# Reading the binding surface of TusD

The surface we are covering has a strand near the target's C-terminus, with a helix and parts of neighbouring strands alongside. It belongs to TusD, a sulfurtransferase complex subunit from an Oceanospirillaceae bacterium.

Here is the target: MPNLTTVKPSAPNTGSLTYTIVVRCGADQQSQALSAFCFTKELLLQGHQVIRVFFYQQGVYLASGLKVMPQDETNLTTLWQQLSIDHDLELGVCIAAALQAGVVDQQEANRYELRGDNLAARFTLVGLGQLAAASAECDRLVSFGG

And here is our starting minibinder, 74 residues long: GEKEEKEKIIEKIMSLFKKIYPGEEGATPSENPNYVIFAFKKGKLNKKELEKLSLSDLKFLLELAEAMLEKKEN

In silico complex, binder last:
């Protein structure tokens, strides 16, 4: 199992903090995408609150359930799904970016009369307004990608 | 070029955050090779720190600032 980058958050300034995590990368920047997952997992293990993980730009492809990974590579989609299950972590995906990228849930597939849906379990399509609200309320917003 | 594009985006970000956080509040980025941290409830907005960010990060921050202002005004 490849682990190209492991990044741990620095010690909190005031004990437990609230975080919003933004993932703007996927297969295009595999080490950064893995770092986002490892960072988020470490935050939760250290007792911090992660209000929301928000997938945007190239990161929306991590929410697709229709990917086939090479034999020796970890599927980040599966890792995010398990983290969500373990911690009841909300995984939001920007609906506008997702739809343009061809990542759709059943509701949008039906609305636009598409052949099917491909959003992986635990991910939900949400508007940018949810990110804006989380950003105004959290102690720290951490963005991966670019 | 990219420098001029970044300068325009930074000016707009500064203008938007003055409306979002009147007074001393703002976003203070912290750069790491793998991520950027923003602490919107702490610290003053610092133009020199914004100049260190990539164009991609600045475009994202601009989009976020616009969404934050829209939510505050609605």
């Amino acid at each position: 199992m490849p682990n190209l980058t492991t990044v741990k958050p620095s010690a909190p300034n005031t004990g437990s903090l609230t975080y919003t995590i933004v993932v703007r990368c996927g297969a295009d920047q595999q080490s950064q995408a893995l770092s986002a997952f490892c960072f988020t997992k470490e935050l939760l293990l250290q007792g911090h609150q992660v209000i929301r993980v928000f997938f945007y730009q190239q990161g929306v492809y991590l929410a697709s359930g229709l990917k086939v990974m090479p034999q020796d590579e970890t599927n980040l989609t599966t890792l995010w799904q398990q983290l969500s299950i373990d911690h009841d972590l909300e995984l939001g995906v920007c609906i506008a970016a997702a739809l343009q990228a061809g990542v759709v849930d059943q509701q949008e597939a039906n609305r636009y009369e598409l052949r099917g849906d491909n959003l992986a379990a635990r991910f939900t399509l949400v508007g940018l307004g949810q990110l804006a609200a989380a950003s105004a309320e959290c102690d720290r917003l951490v963005s991966f990608g670019g | 070029g990219e420098k001029e594009e970044k300068e325009k985006i930074i000016e707009k970000i500064m203008s938007l955050f003055k409306k979002i956080y009147p007074g001393e509040e703002g976003a203070t980025p912290s750069e790491n090779p793998n991520y950027v941290i923003f602490a919107f409830k702490k610290g003053k907005l610092n133009k020199k720190e914004l100049e260190k960010l990539s164009l991609s990060d600045l475009k994202f921050l601009l989009e976020l600032a616009e969404a934050m202002l829209e939510k505050k005004e609605n």

The binder pairs its second strand with target residues 141 to 143 and lays its third helix beside them. Every structure and binding effect here is computed; nothing is measured. Each variant is compared with the baseline, the best design so far.

## The paired strand and the helix beside it

We begin with Y35N, replacing a binder tyrosine that rests on target V7, F39, V142 and F144. It would seem that this swap leaves predicted affinity far lower. The asparagine only grazes target Q32, and contacts elsewhere disappear. A small polar group is probably a poor cover for this greasy patch.

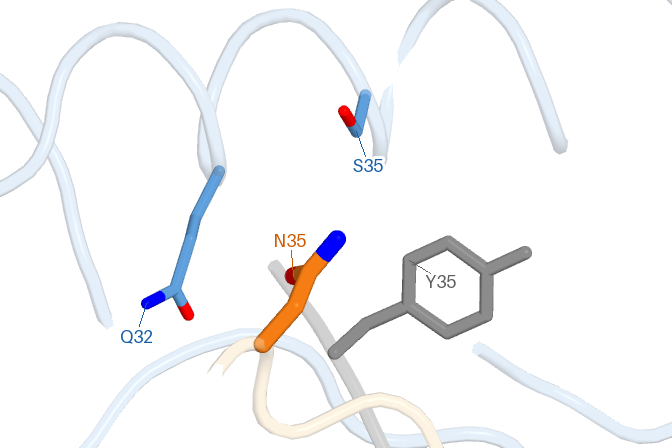
Y35N near target Q32 and S35, with the old binder overlaid on the new pose; the old side chain is gray, the new one orange and target residues blue. These views use one predicted model apiece and draw its polar contacts as dashes; the description keeps to bonds found in a majority of the models.

Next, Y35F changes the same tyrosine, while K71E replaces a helix lysine lying against target A133. Of the two, baseline and variant, neither is the better predicted binder, so the baseline stays. Phenylalanine still covers target F39, V142 and F144, and the glutamate merely brushes G129 and A132. The tyrosine's hydroxyl looks dispensable.

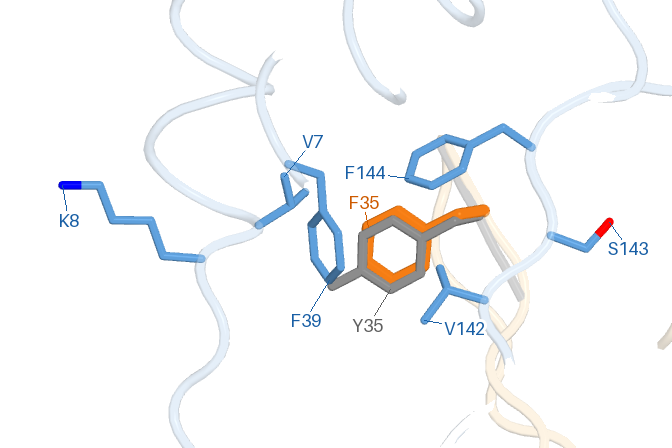
Y35F with target V7, F39, V142 and F144.

Now take V36Q with L64Q. The valine's backbone hydrogen-bonds to target S143, and the leucine sits on target L131 and S135. This variant loses a great deal of predicted affinity. The model cannot place it reliably. Burying polar amides may be costly, but we cannot separate the two swaps.

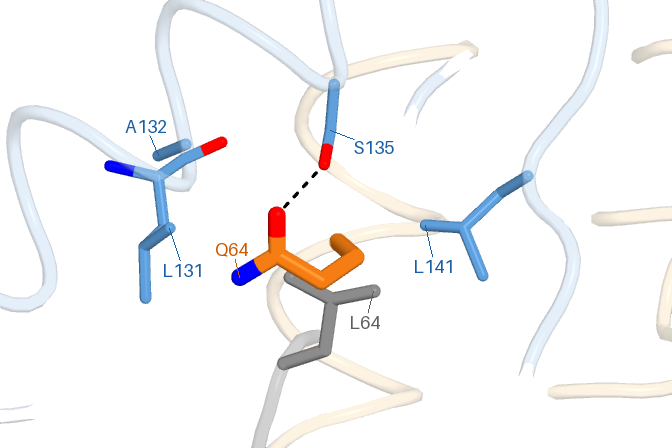
L64Q with target L131, A132, S135 and L141.

F40I replaces a ring lying on target S135 and L141. I'd call it a loser for predicted binding. Isoleucine touches the same two residues, so the contacts do not explain the drop; perhaps a flat ring fills the space better.

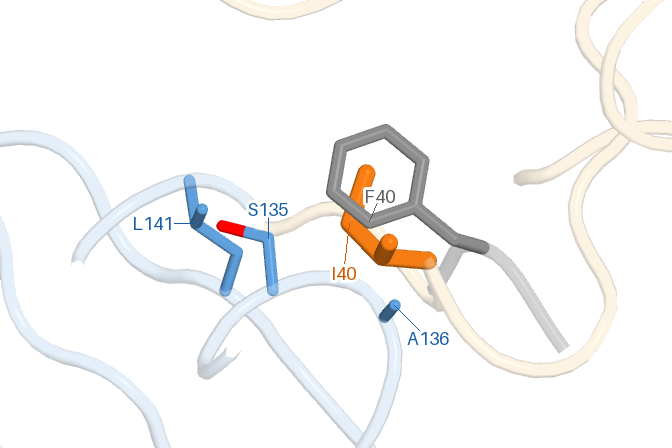
F40I with target S135, A136 and L141.

F60D changes a helix residue nestled among target V22, R24, Y56, L131 and S143. It would seem that the swap leaves computed affinity much lower. No dependable pose emerges. Even with an arginine nearby, a small charged group is unlikely to replace a ring in this largely nonpolar hollow.

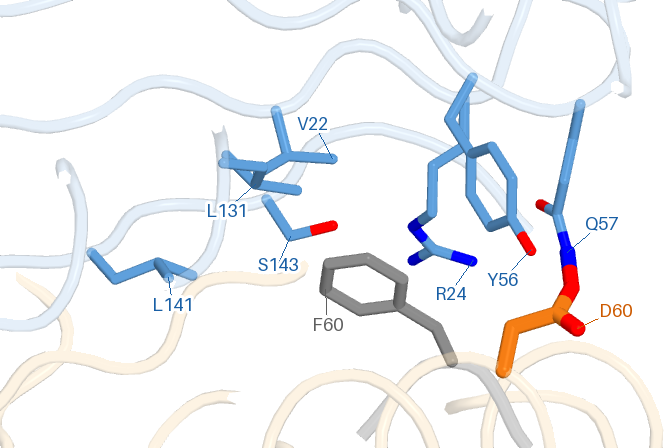
F60D with target V22, R24, Y56, L131 and S143.

Back on the strand, I37P replaces an isoleucine resting on target R140 and V142. Between baseline and variant, the better predicted binder is the baseline, by far. Proline makes no lasting contact, the pose shifts, and binder V36 loses its backbone bond to target S143. Proline's constrained backbone probably distorts the strand.

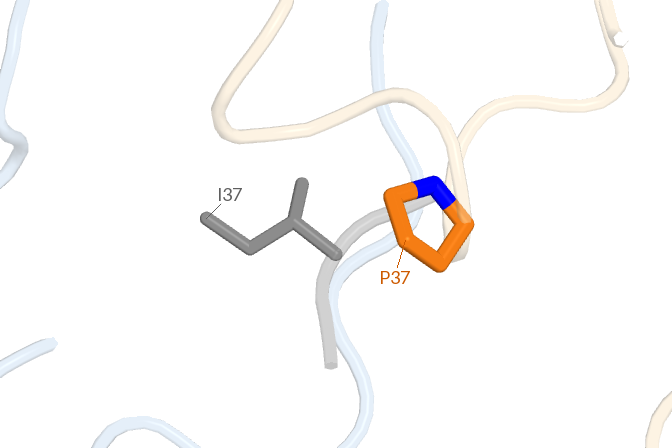
I37P, with the old binder overlaid on the new pose and no target residue near enough to draw.

## Along target L141 and S143, and across to R24

V36G and F38L come together. The valine pairs with target S143, while the phenylalanine both pairs with and leans on target L141. The variant loses much of its predicted affinity. The strand slips by two residues: binder G36 now bonds to target G145, L38 to S143 and F40 to L141. Binder Y35 leaves its patch. Glycine's flexibility may permit the slip, though it is not tested alone.

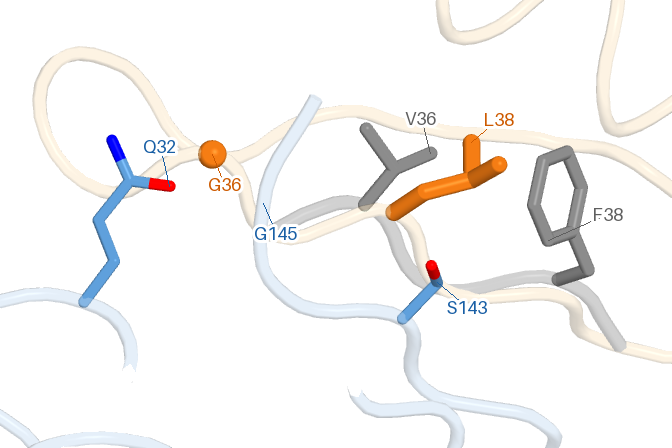
V36G and F38L near target Q32, S143 and G145, with the old binder overlaid on the new pose.

F38L now appears with D57N, which replaces an aspartate salt-bridged to target R24. I'd call this pair a winner for predicted binding, and it becomes the baseline. Leucine keeps the backbone bond to target L141, and asparagine hydrogen-bonds to R24. Binder F40 gains contacts with target C138 and R140, plus a backbone bond to D139. That longer pairing may explain the gain, but neither swap can claim it alone.

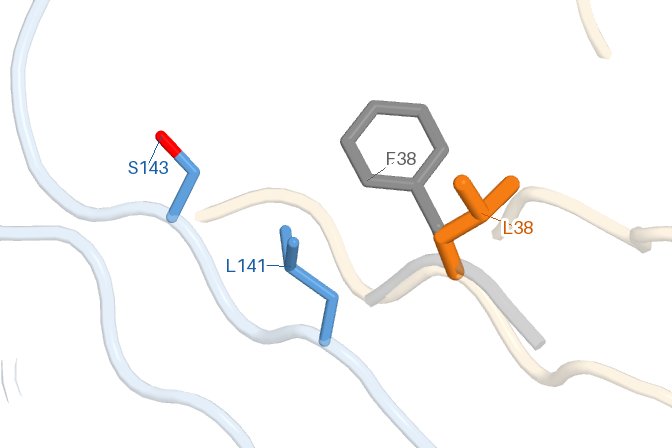
F38L with target L141 and S143.

From here we try V36T, at the position paired with target S143, and N57D, at the one hydrogen-bonded to R24. It would seem that the pair leaves modelled affinity far lower. Threonine keeps the backbone bond and the salt bridge returns, but binder F40 loses its new contacts. Either swap could be responsible; restoring a salt bridge does not guarantee a better design.

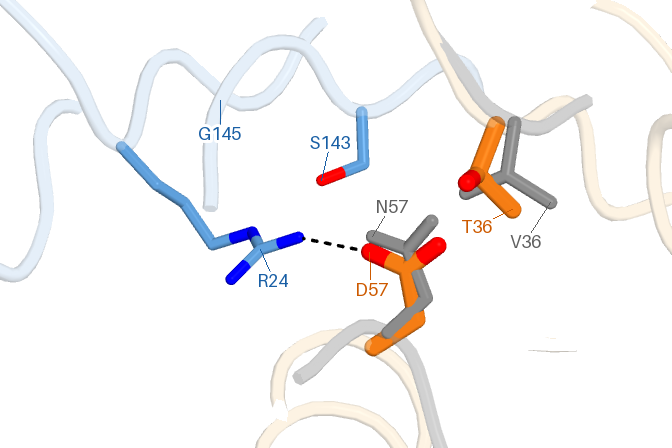
V36T and N57D with target R24, S143 and G145.

L38Y and F40Y alter the leucine paired with target L141 and the ring that touches S135 and C138 through L141. Of the two designs, the baseline is by far the better predicted binder. Binder Y38 scarcely reaches target D139 and R140, Y40 has no stable contact, and both backbone bonds are gone. Perhaps there is no room for the added bulk and hydroxyls.

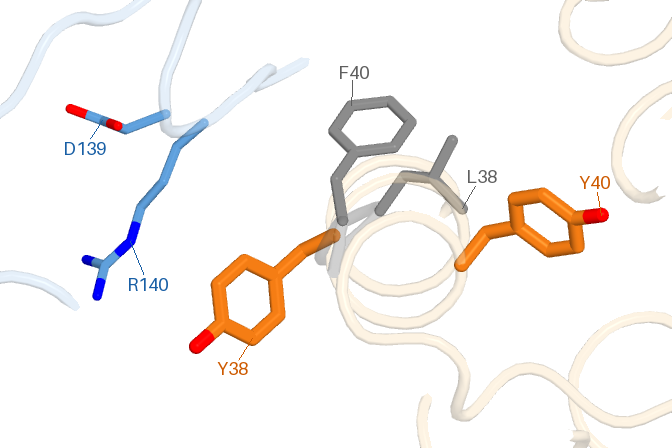
L38Y and F40Y near target D139 and R140, with the old binder overlaid on the new pose.

V36L changes only the valine whose backbone bonds to target S143. The variant gains predicted affinity, and we carry it forward. Leucine keeps that bond and also lays its side chain against the serine. Its longer nonpolar reach probably helps, a feature the glutamine, glycine and threonine all lack.

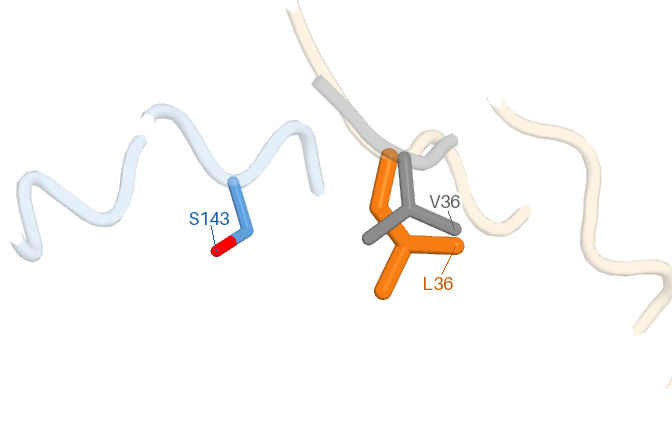
V36L with target S143.

## Around target R140

Next come L38M and A39E. The leucine now both pairs with and rests on target L141, while the alanine hardly touches D139 and R140. I'd call the pair a winner for computed binding, and both swaps enter the baseline. Methionine preserves the leucine's contacts, glutamate forms a salt bridge with target R140, and binder I37 also settles against that arginine. The charge pairing is an appealing explanation, but the methionine may contribute too.

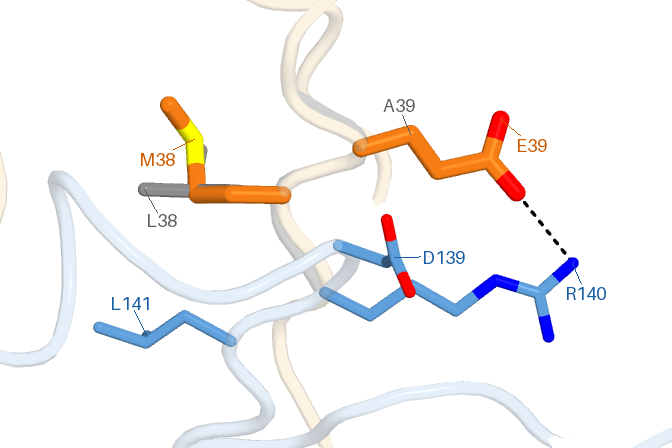
L38M and A39E with target D139, R140 and L141.

I37Y replaces the isoleucine lying across target R140 and V142. It would seem that this leaves predicted affinity lower. Tyrosine touches and hydrogen-bonds to R140 but gives up V142. The new polar bond apparently does not repay the lost nonpolar packing.

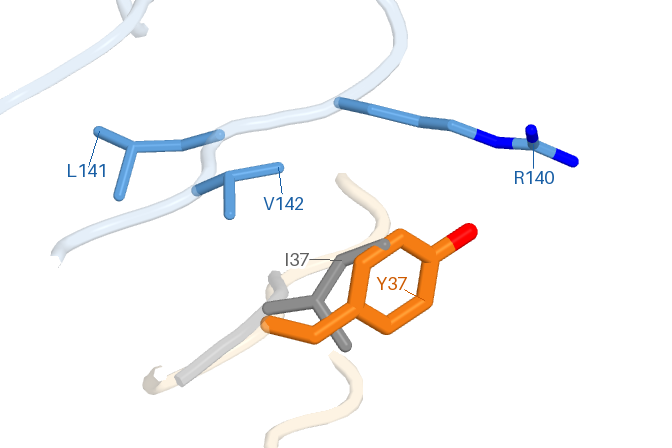
I37Y with target R140, L141 and V142.

## The ends and middle of the strand

Y35N and F40I now come together, replacing the ring on target F39, V142 and F144 and the ring on S135 and C138 through L141. Of the two designs, the baseline is the better predicted binder. Asparagine retains target V142 and F144 but loses F39; isoleucine keeps the backbone bond to D139 but loses S135 and L141. Each swap was unfavorable alone, so both plausibly contribute.

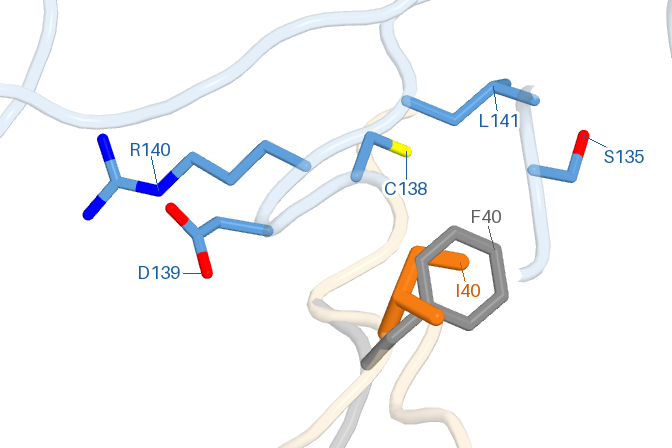
F40I with target S135, C138, D139, R140 and L141.

M38H replaces the methionine that pairs with and leans on target L141. This variant suffers a large loss of predicted affinity. The backbone bond survives, but the side-chain packing goes, and binder I37 and F40 lose touch with target R140. A polar ring probably suits this spot less well than a nonpolar side chain.

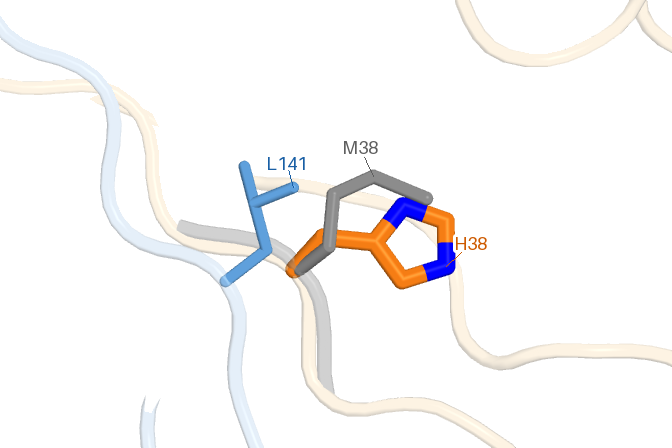
M38H with target L141.

S30I changes a serine on the binder's first strand with no regular target contact, and F40I again replaces the ring on target S135 and C138 through L141. I'd call the combination a loser for predicted binding. Binder I30 makes no lasting contact either, while I40 again misses target S135 and L141. Binder S56 also loses its hydrogen bonds to target R24. Given its earlier result alone, F40I is the likelier cause.

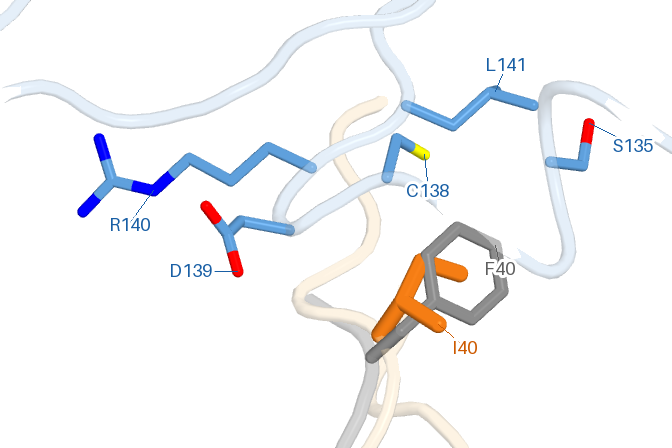
F40I beside target S135, C138, D139, R140 and L141.

## The whole interface

The best design carries V36L, F38M, A39E and D57N. It is predicted to bind far better than the start, with a confidently modelled interface.

Its sequence is: GEKEEKEKIIEKIMSLFKKIYPGEEGATPSENPNYLIMEFKKGKLNKKELEKLSLSNLKFLLELAEAMLEKKEN

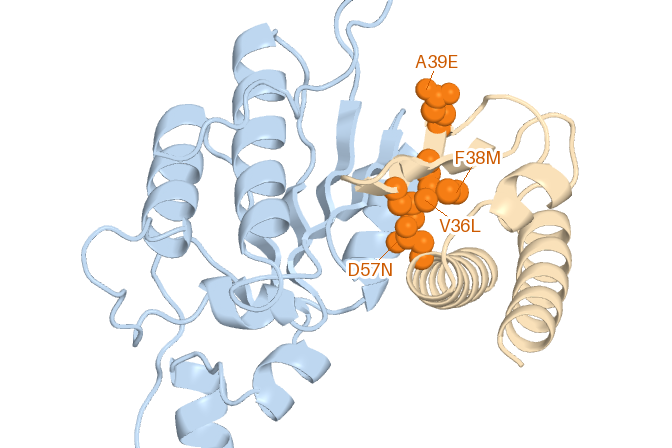
The final complex, with the target pale blue, the binder pale orange and the side chains changed from the start as orange spheres.

So what does this target want? The predictions favor a binder strand whose backbone at positions 36, 38 and 40 pairs with target S143, L141 and D139. Along that strand, they favor an aromatic ring at 35 over target F39, V142 and F144, leucine at 36, isoleucine at 37, a nonpolar chain such as methionine at 38, and phenylalanine at 40. Glutamate at 39 complements target R140, though it is never tested alone.

On the binder's helix, they favor keeping F60 in its hollow beside target V22, Y56 and L131. The best design also keeps L64 on target L131 and offers R24 an asparagine at 57, choices supported only by paired swaps.

The predictions argue against proline in the paired strand, and probably glycine too, against shrinking the rings at 35 and 40, and against putting polar or charged groups where nonpolar side chains pack on the target.